Our starting design is a 65-residue minibinder with three helices, set against a PaaI family thioesterase from an Alphaproteobacteria bacterium.

The target sequence: MTLQLPDGYSEIVMENPFLDLVGPIYGRDNEGRIEIGLYADDRHKNPGGVVHGGLLMTLVDNLMGATIHHTVGARYAATVSLNCDFLSATKPGEWISGIGEVTRHTRSMVFIRGDIKADDRLVMSATGIFKFLDKPTTR

The starting binder: SLSPEEKREIFKEILEKARKVLEKKGRSEEEIEEILANQKKNFKEQEDKGKDPLLIWKYQRFQMQ

Predicted starting complex, target first:
């Protein structure tokens, strides 16, 4: 089946074996903000036949990383805390997407929020705390 | 502070690396051409709108380095 993307989305191509298991992942510029999405399919189901909460967590973590990179610049940051409220079930065949927003950053920490929608329905509300890594390798 | 020409040069590098990554993953030539054509289209659309055409691609570039 030919893939139909919402306007402006492009596949984000990167070497990320974990995201390859669940991808492709897509991105677009939504009024100066990075929006990231994917199509849910049968690979993403839990035993009950709905999209696994872990997929949504994976998407929002990636979204937050991209949002931090865009907002604060090219610095490595590691997830410290991710709090997710699962507000509605999602199903294969739905377009799942989100936008994030850095709420505050300090020299060493970033505080961020993100929402995930299935089409127009809010399905997850999340907050994150990330820690900047000054260098990829410390010596 | 990058010029439009500098941004296009960076985007060409991004497309070349993306092609190699897609080939390594075993994506067909037809799929690769469709993916890259869509990326080029969206880059040009942002450029034509006076927006930063590299916004999402800076993240992709960072992840591939």
């Amino acid at each position: 089946m030919t893939l139909q993307l919402p306007d402006g989305y492009s596949e984000i191509v990167m070497e990320n074996p974990f995201l390859d298991l669940v991808g492709p992942i897509y991105g677009r510029d939504n009024e100066g903000r990075i929006e990231i999405g994917l199509y849910a399919d049968d690979r993403h189901k839990n035993p009950g036949g709905v999209v696994h909460g872990g997929l949504l967590m994976t998407l929002v973590d990636n979204l937050m990383g991209a949002t931090i990179h865009h907002t604060v610049g090219a610095r490595y940051a590691a997830t410290v805390s991710l709090n997710c409220d699962f507000l509605s079930a999602t199903k294969p065949g739905e377009w799942i997407s989100g936008i994030g927003e850095v709420t505050r950053h300090t020299r060493s920490m970033v505080f961020i929020r993100g929402d995930i929608k299935a089409d127009d329905r809010l399905v997850m509300s999340a907050t994150g705390i990330f820690k900047f890594l000054d260098k990829p390798t410390t010596r | 502070s990058l010029s439009p020409e500098e941004k296009r040069e960076i985007f060409k590098e991004i497309l070349e690396k993306a092609r190699k990554v897609l080939e390594k993953k075993g994506r067909s030539e037809e799929e690769i051409e469709e993916i890259l054509a869509n990326q080029k289209k969206n880059f040009k659309e942002q450029e034509d709108k006076g927006k930063d055409p590299l916004l999402i691609w800076k993240y992709q570039r960072f992840q591939m380095q």

The binder's first two helices lie along a target loop running from Gly8 to Glu15. Its third helix meets that loop too, and reaches across to the strand residues Gly27 and Ile34 and the helical surface around His69. Every structure and outcome here is computed, so better and worse refer to predictions, with no affinity measured.

We begin with p.Leu22Lys, which, relative to the starting design, is predicted to bind worse. Leu22, in the first helix, rests against the target's Val13. Lysine keeps that contact and forms a salt bridge with the target's Glu11, but the binder's Arg27 loses its own bridge to that glutamate. We seem to have traded one bridge for another while giving Val13 a less hydrophobic neighbour. Leucine stays.

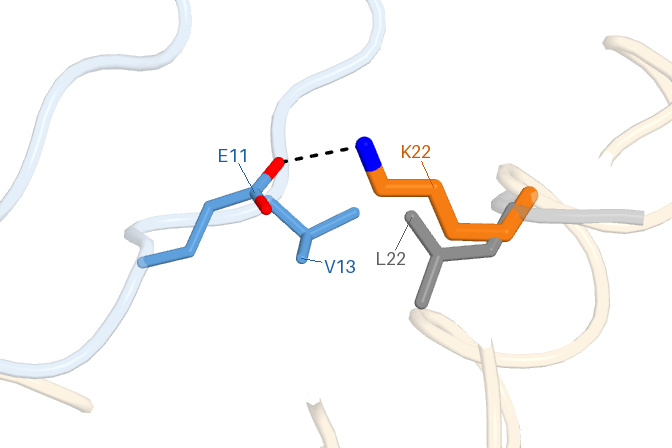
The site of p.Leu22Lys beside target Glu11 and Val13, with the old side chain gray, the new one orange and target residues blue. These views use one predicted model apiece and draw its polar contacts as dashes; the discussion ignores those that don't recur across predictions.

When you put p.Lys51Trp into the binder, predicted affinity for the target holds. This loop lysine only grazes the target's Glu31, whereas tryptophan lies against it. A large ring beside an acidic residue at the rim apparently adds little, and the working design keeps lysine.

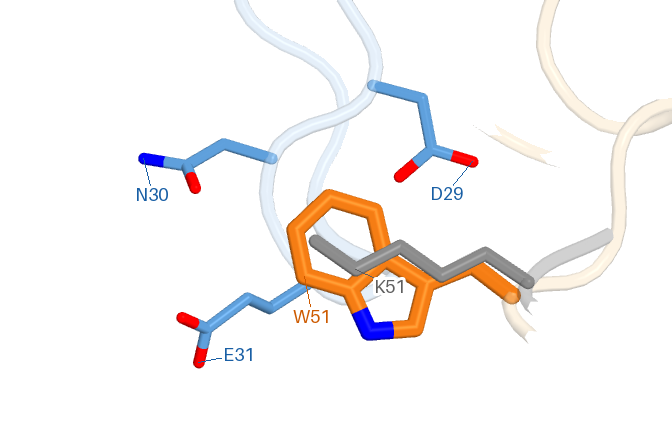
A close view of p.Lys51Trp with target Asp29, Asn30 and Glu31.

Introduced into the binder, p.Asn42Val gives a predicted affinity that is compromised. From the second helix, Asn42 hydrogen bonds to the target's Ser10 and to the backbone of Gly8 and Tyr9. Valine has no polar side-chain atoms and hardly reaches these residues. Contacts shift elsewhere too, but losing that network is the likeliest cost, so we keep asparagine.

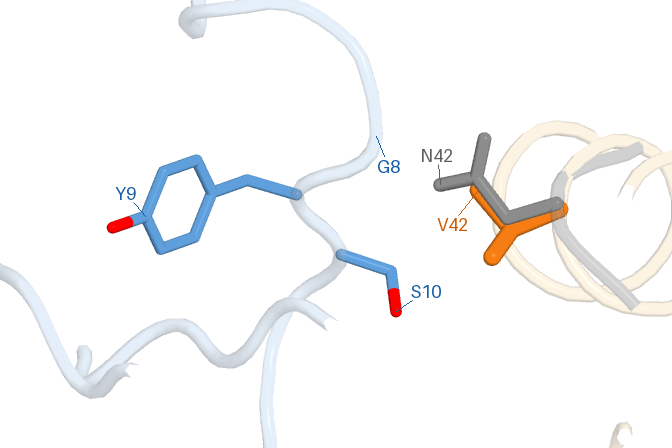
The mutation p.Asn42Val next to target Gly8, Tyr9 and Ser10.

Relative to the working design, p.Gln39Val is predicted to bind about the same. Gln39, one turn earlier in that helix, hydrogen bonds to the backbone of the target's Glu11, and valine gives this up. The binder's Tyr59 also loses its bond to the target's Asn62, while new packing appears on target Met14 and Gly65. The changes may offset one another. Glutamine remains.

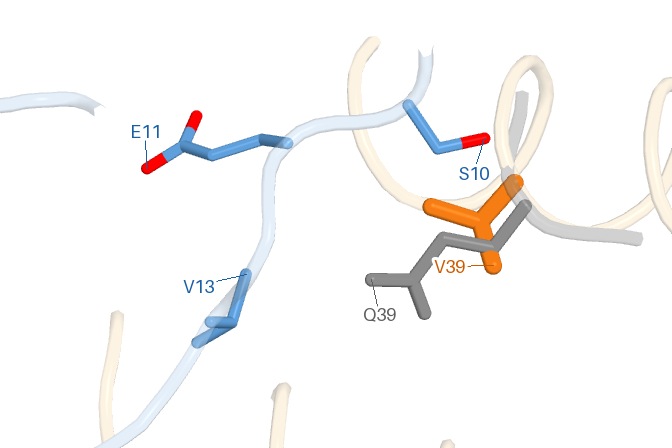
Binder position 39 in p.Gln39Val, with target Ser10, Glu11 and Val13.

Put p.Gln46Asn into the binder, and the computed affinity holds. Gln46, further along the second helix, leans on the target's Asp29. Asparagine offers the same amide on a shorter side chain and only brushes it, which suggests this contact contributes little. We do not adopt the mutation.

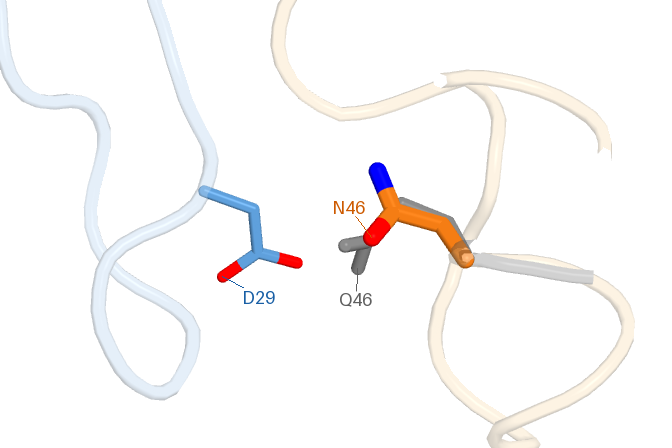
The mutation p.Gln46Asn opposite target Asp29.

Introduced into the binder, p.Arg27Leu compromises the predicted affinity. Arg27 sits in the loop between the first two helices and forms a salt bridge with the target's Glu11. Leucine cannot pair with that charge and finds no lasting contact. Together with the first round, this suggests that Glu11 is best served by this arginine, which we retain.

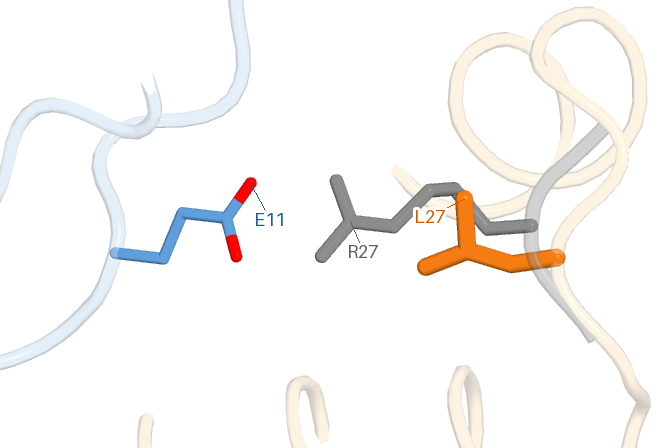
A close view of p.Arg27Leu and target Glu11.

Relative to the working design, p.Phe62Trp is expected to bind better. Phe62, in the third helix, sits against the target's His69, Ala74 and Tyr76. Tryptophan keeps all three and, in this round's model, also reaches Arg75. Its larger ring system plausibly covers more of this partly aromatic patch. Trp62 goes into the working design.

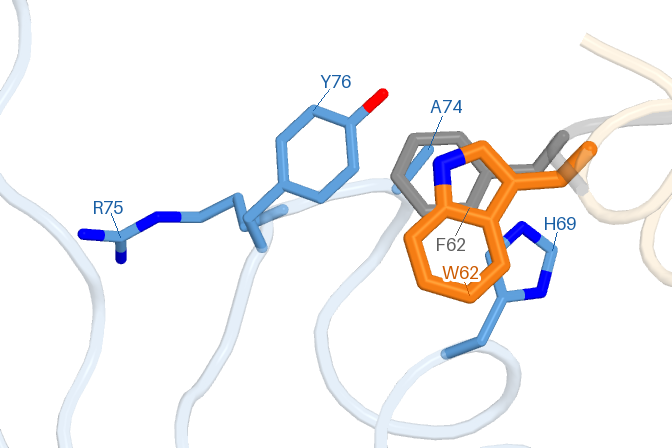
The mutation p.Phe62Trp among target His69, Ala74, Arg75 and Tyr76.

When you put p.Tyr59Met into the binder, predicted affinity falls. Tyr59, also in the third helix, lies against the target's Ile12, Ala66 and His69 and hydrogen bonds to its Asn62. Methionine keeps Ile12 and Ala66 and picks up Ile34 and Ile36, but loses His69 and the hydrogen bond. A backbone bond that the working design now makes between binder Gln63 and target Glu15 also disappears. The site seems to suit a ring with a polar tip, so tyrosine stays.

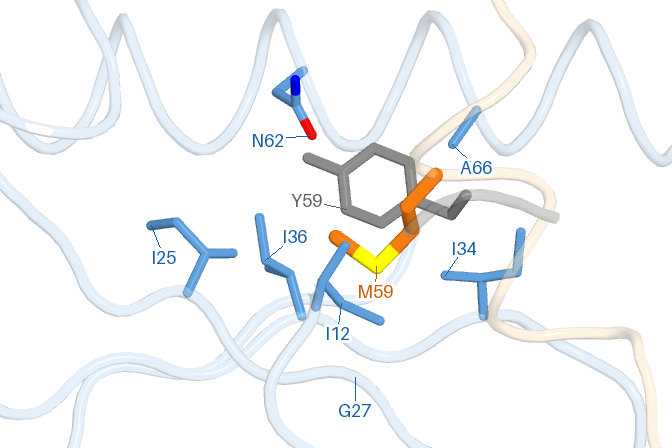
The mutation p.Tyr59Met, with the old binder laid onto the new pose, near target Ile12, Ile34, Ile36, Asn62 and Ala66.

Introduced into the binder, p.Leu55Ile gives a predicted affinity that is conserved. Leu55, early in the third helix, contacts the target's Asp29, Gly32, Ile34 and His70. Isoleucine keeps all but Gly32. Similar size and hydrophobicity appear to be enough here, whichever way the side chain branches. We continue with leucine.

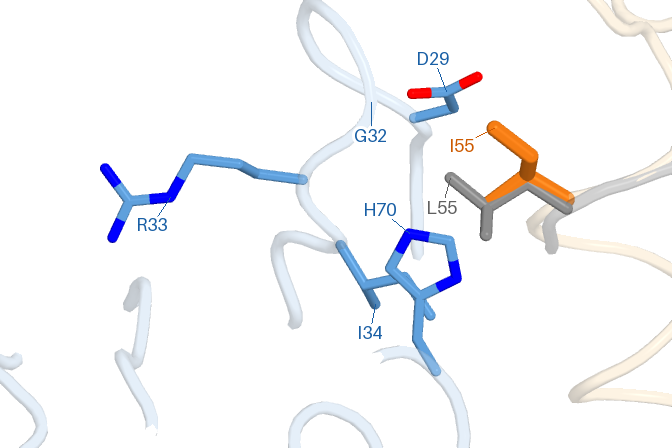
The mutation p.Leu55Ile with target Asp29, Gly32, Arg33, Ile34 and His70.

Relative to the working design, p.Lys24Val is predicted to bind about the same. Lys24, in the first helix, makes a salt bridge with the target's Glu15, and valine makes no persistent contact. Unlike the bridge to Glu11, this one looks dispensable, perhaps because water competes well for both charges. With nothing gained, lysine remains.

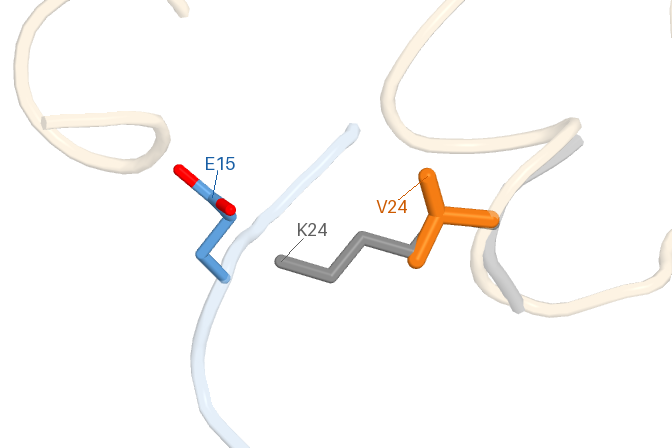
The mutation p.Lys24Val across from target Glu15.

When you put p.Trp57Phe into the binder, predicted affinity rises. Both rings, projecting from the third helix, rest on the target's Ser10. Next door, the binder's Ile56 gains target Arg28 and loses Ile34. The smaller ring may let the helix settle more comfortably, though the contacts do not really explain the gain. Phe57 joins Trp62 in the working design.

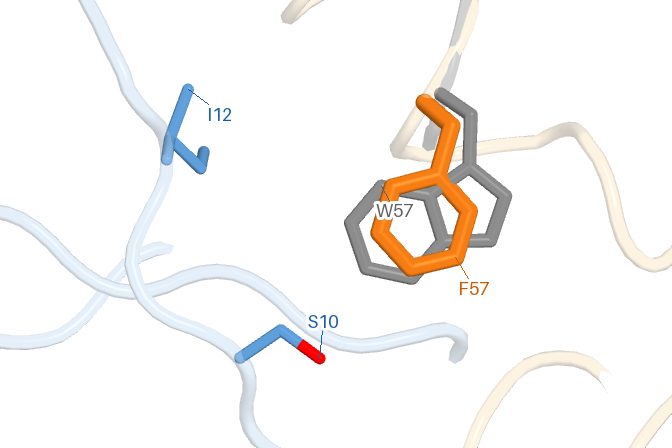
A close view of p.Trp57Phe with target Ser10 and Ile12.

Introduced into the binder, p.Gln39Met lowers the expected affinity. The hydrogen bond to the backbone of the target's Glu11 goes, and methionine only skims Ser10. Valine lost that bond without a penalty, so the bond alone is an unlikely explanation. This time the binder's Tyr59 loses both Ile12 and Asn62, and its Gln63 loses the backbone bond to Glu15. The longer hydrophobic side chain may disturb the wider fit. We keep glutamine.

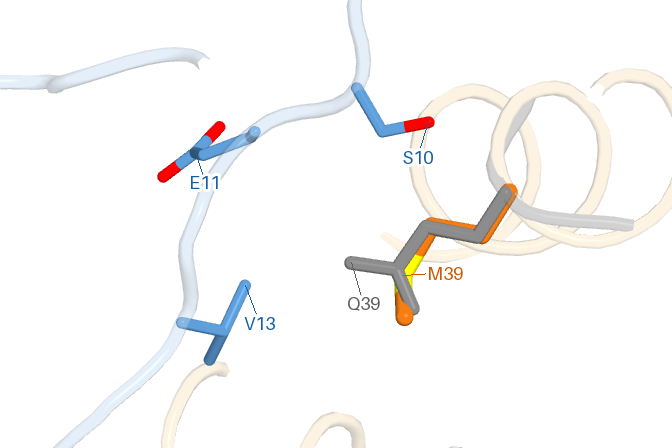
Binder position 39 in p.Gln39Met, with target Ser10, Glu11 and Val13.

Relative to the working design, p.Ile56Met is expected to bind worse. Ile56, in the third helix, sits against the target strand at Gly27 and Arg28. Methionine shifts to Arg28 and Asp29, and both its neighbours lose contacts: Leu55 with target Ile34, and Phe57 with target Ser10. A compact, branched side chain seems to seat this stretch better than a long, flexible one. Isoleucine stays.

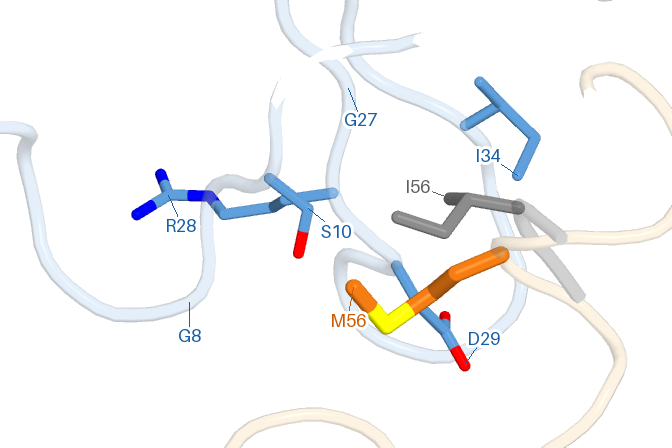
The mutation p.Ile56Met near target Ser10, Gly27, Arg28, Asp29 and Ile34.

Put p.Gln46Asp into the binder, and predicted affinity holds. By now Gln46 hydrogen bonds to the target's Asp29 as well as touching it. Aspartate replaces that with a nearby like charge, which you might expect to hurt. The binder's Lys51 gains a bond to the Asp29 backbone and may compensate, although the asparagine round already suggested a tolerant position. We stay with glutamine.

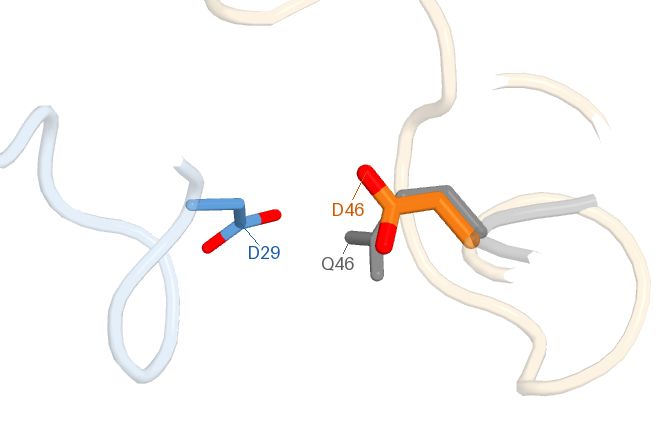
The mutation p.Gln46Asp opposite target Asp29.

Introduced into the binder, p.Gln63Met leaves the computed affinity unchanged. Near the end of the third helix, either side chain lies against the target's Met14. The hydrogen bond to the target's Glu15 also survives, since it joins backbone to backbone and needs no side-chain amide. The mutation is not carried forward.

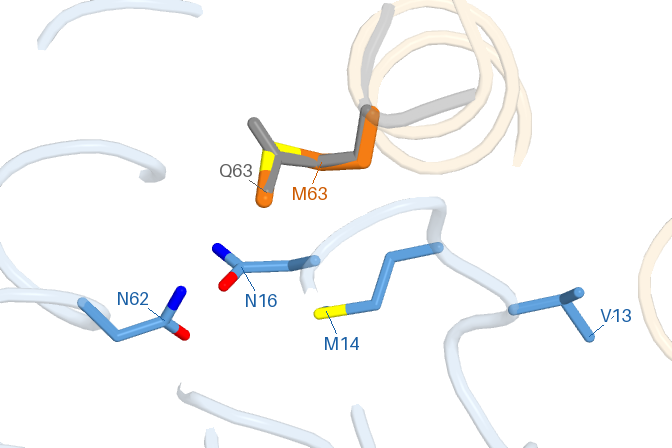
The mutation p.Gln63Met with target Val13, Met14, Asn16 and Asn62.

Relative to the working design, p.Lys17Asn is predicted to bind worse. Lys17, in the first helix, only just reaches the target's Glu15, and asparagine makes no stable contact. Elsewhere, binder Gln63 loses its backbone bond to Glu15, and binder Met64 comes off target Val13. Lysine may help through longer-range attraction or by favoring the helix more than asparagine does, but its faint contact cannot settle that. We keep it.

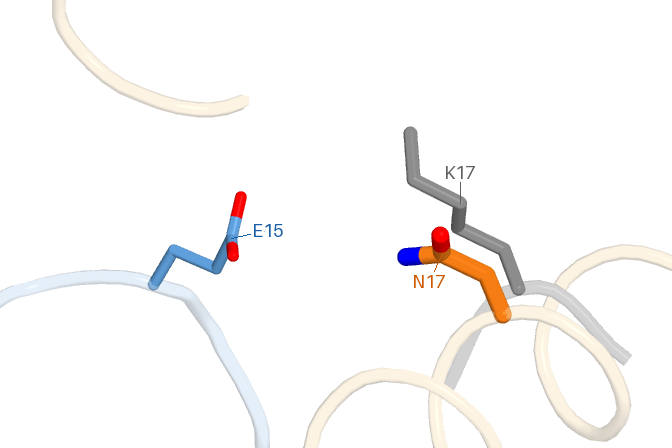
A close view of p.Lys17Asn and target Glu15.

The best design overall is therefore p.Trp57Phe + p.Phe62Trp. It has a confidently modelled interface and is predicted to bind far better than the start.

Its sequence: SLSPEEKREIFKEILEKARKVLEKKGRSEEEIEEILANQKKNFKEQEDKGKDPLLIFKYQRWQMQ

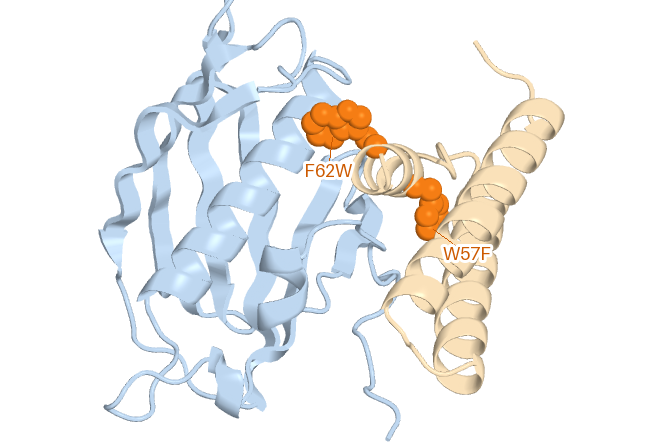
The whole final complex, with the target pale blue, the binder pale orange and the side chains changed by p.Trp57Phe + p.Phe62Trp as orange spheres.

So what does this target want from a binder? Along its Gly8 to Glu15 loop, the predictions favor matched partners: the binder's Asn42 for hydrogen bonds to Gly8, Tyr9 and Ser10, its Arg27 for the charge on Glu11, and its hydrophobic Leu22 for Val13. They also favor keeping the backbone bond from binder position 63 to target Glu15, which vanishes in three of the variants predicted to be weaker.

On the binder's third helix, they favor leucine or isoleucine at 55 and compact isoleucine at 56, against the target's strands. Each aromatic position has its own preference: phenylalanine at 57 over Ser10, tyrosine at 59 for packing and a hydrogen bond to Asn62, and tryptophan at 62 across His69, Ala74 and Tyr76.

Binder positions 24, 46, 51 and 63 tolerate the substitutions tried, and 39 accepts valine. The predictions argue against methionine at 39, 56 or 59, asparagine at 17, a lysine at 22 that competes for Glu11, and hydrophobic replacements for Arg27 or Asn42.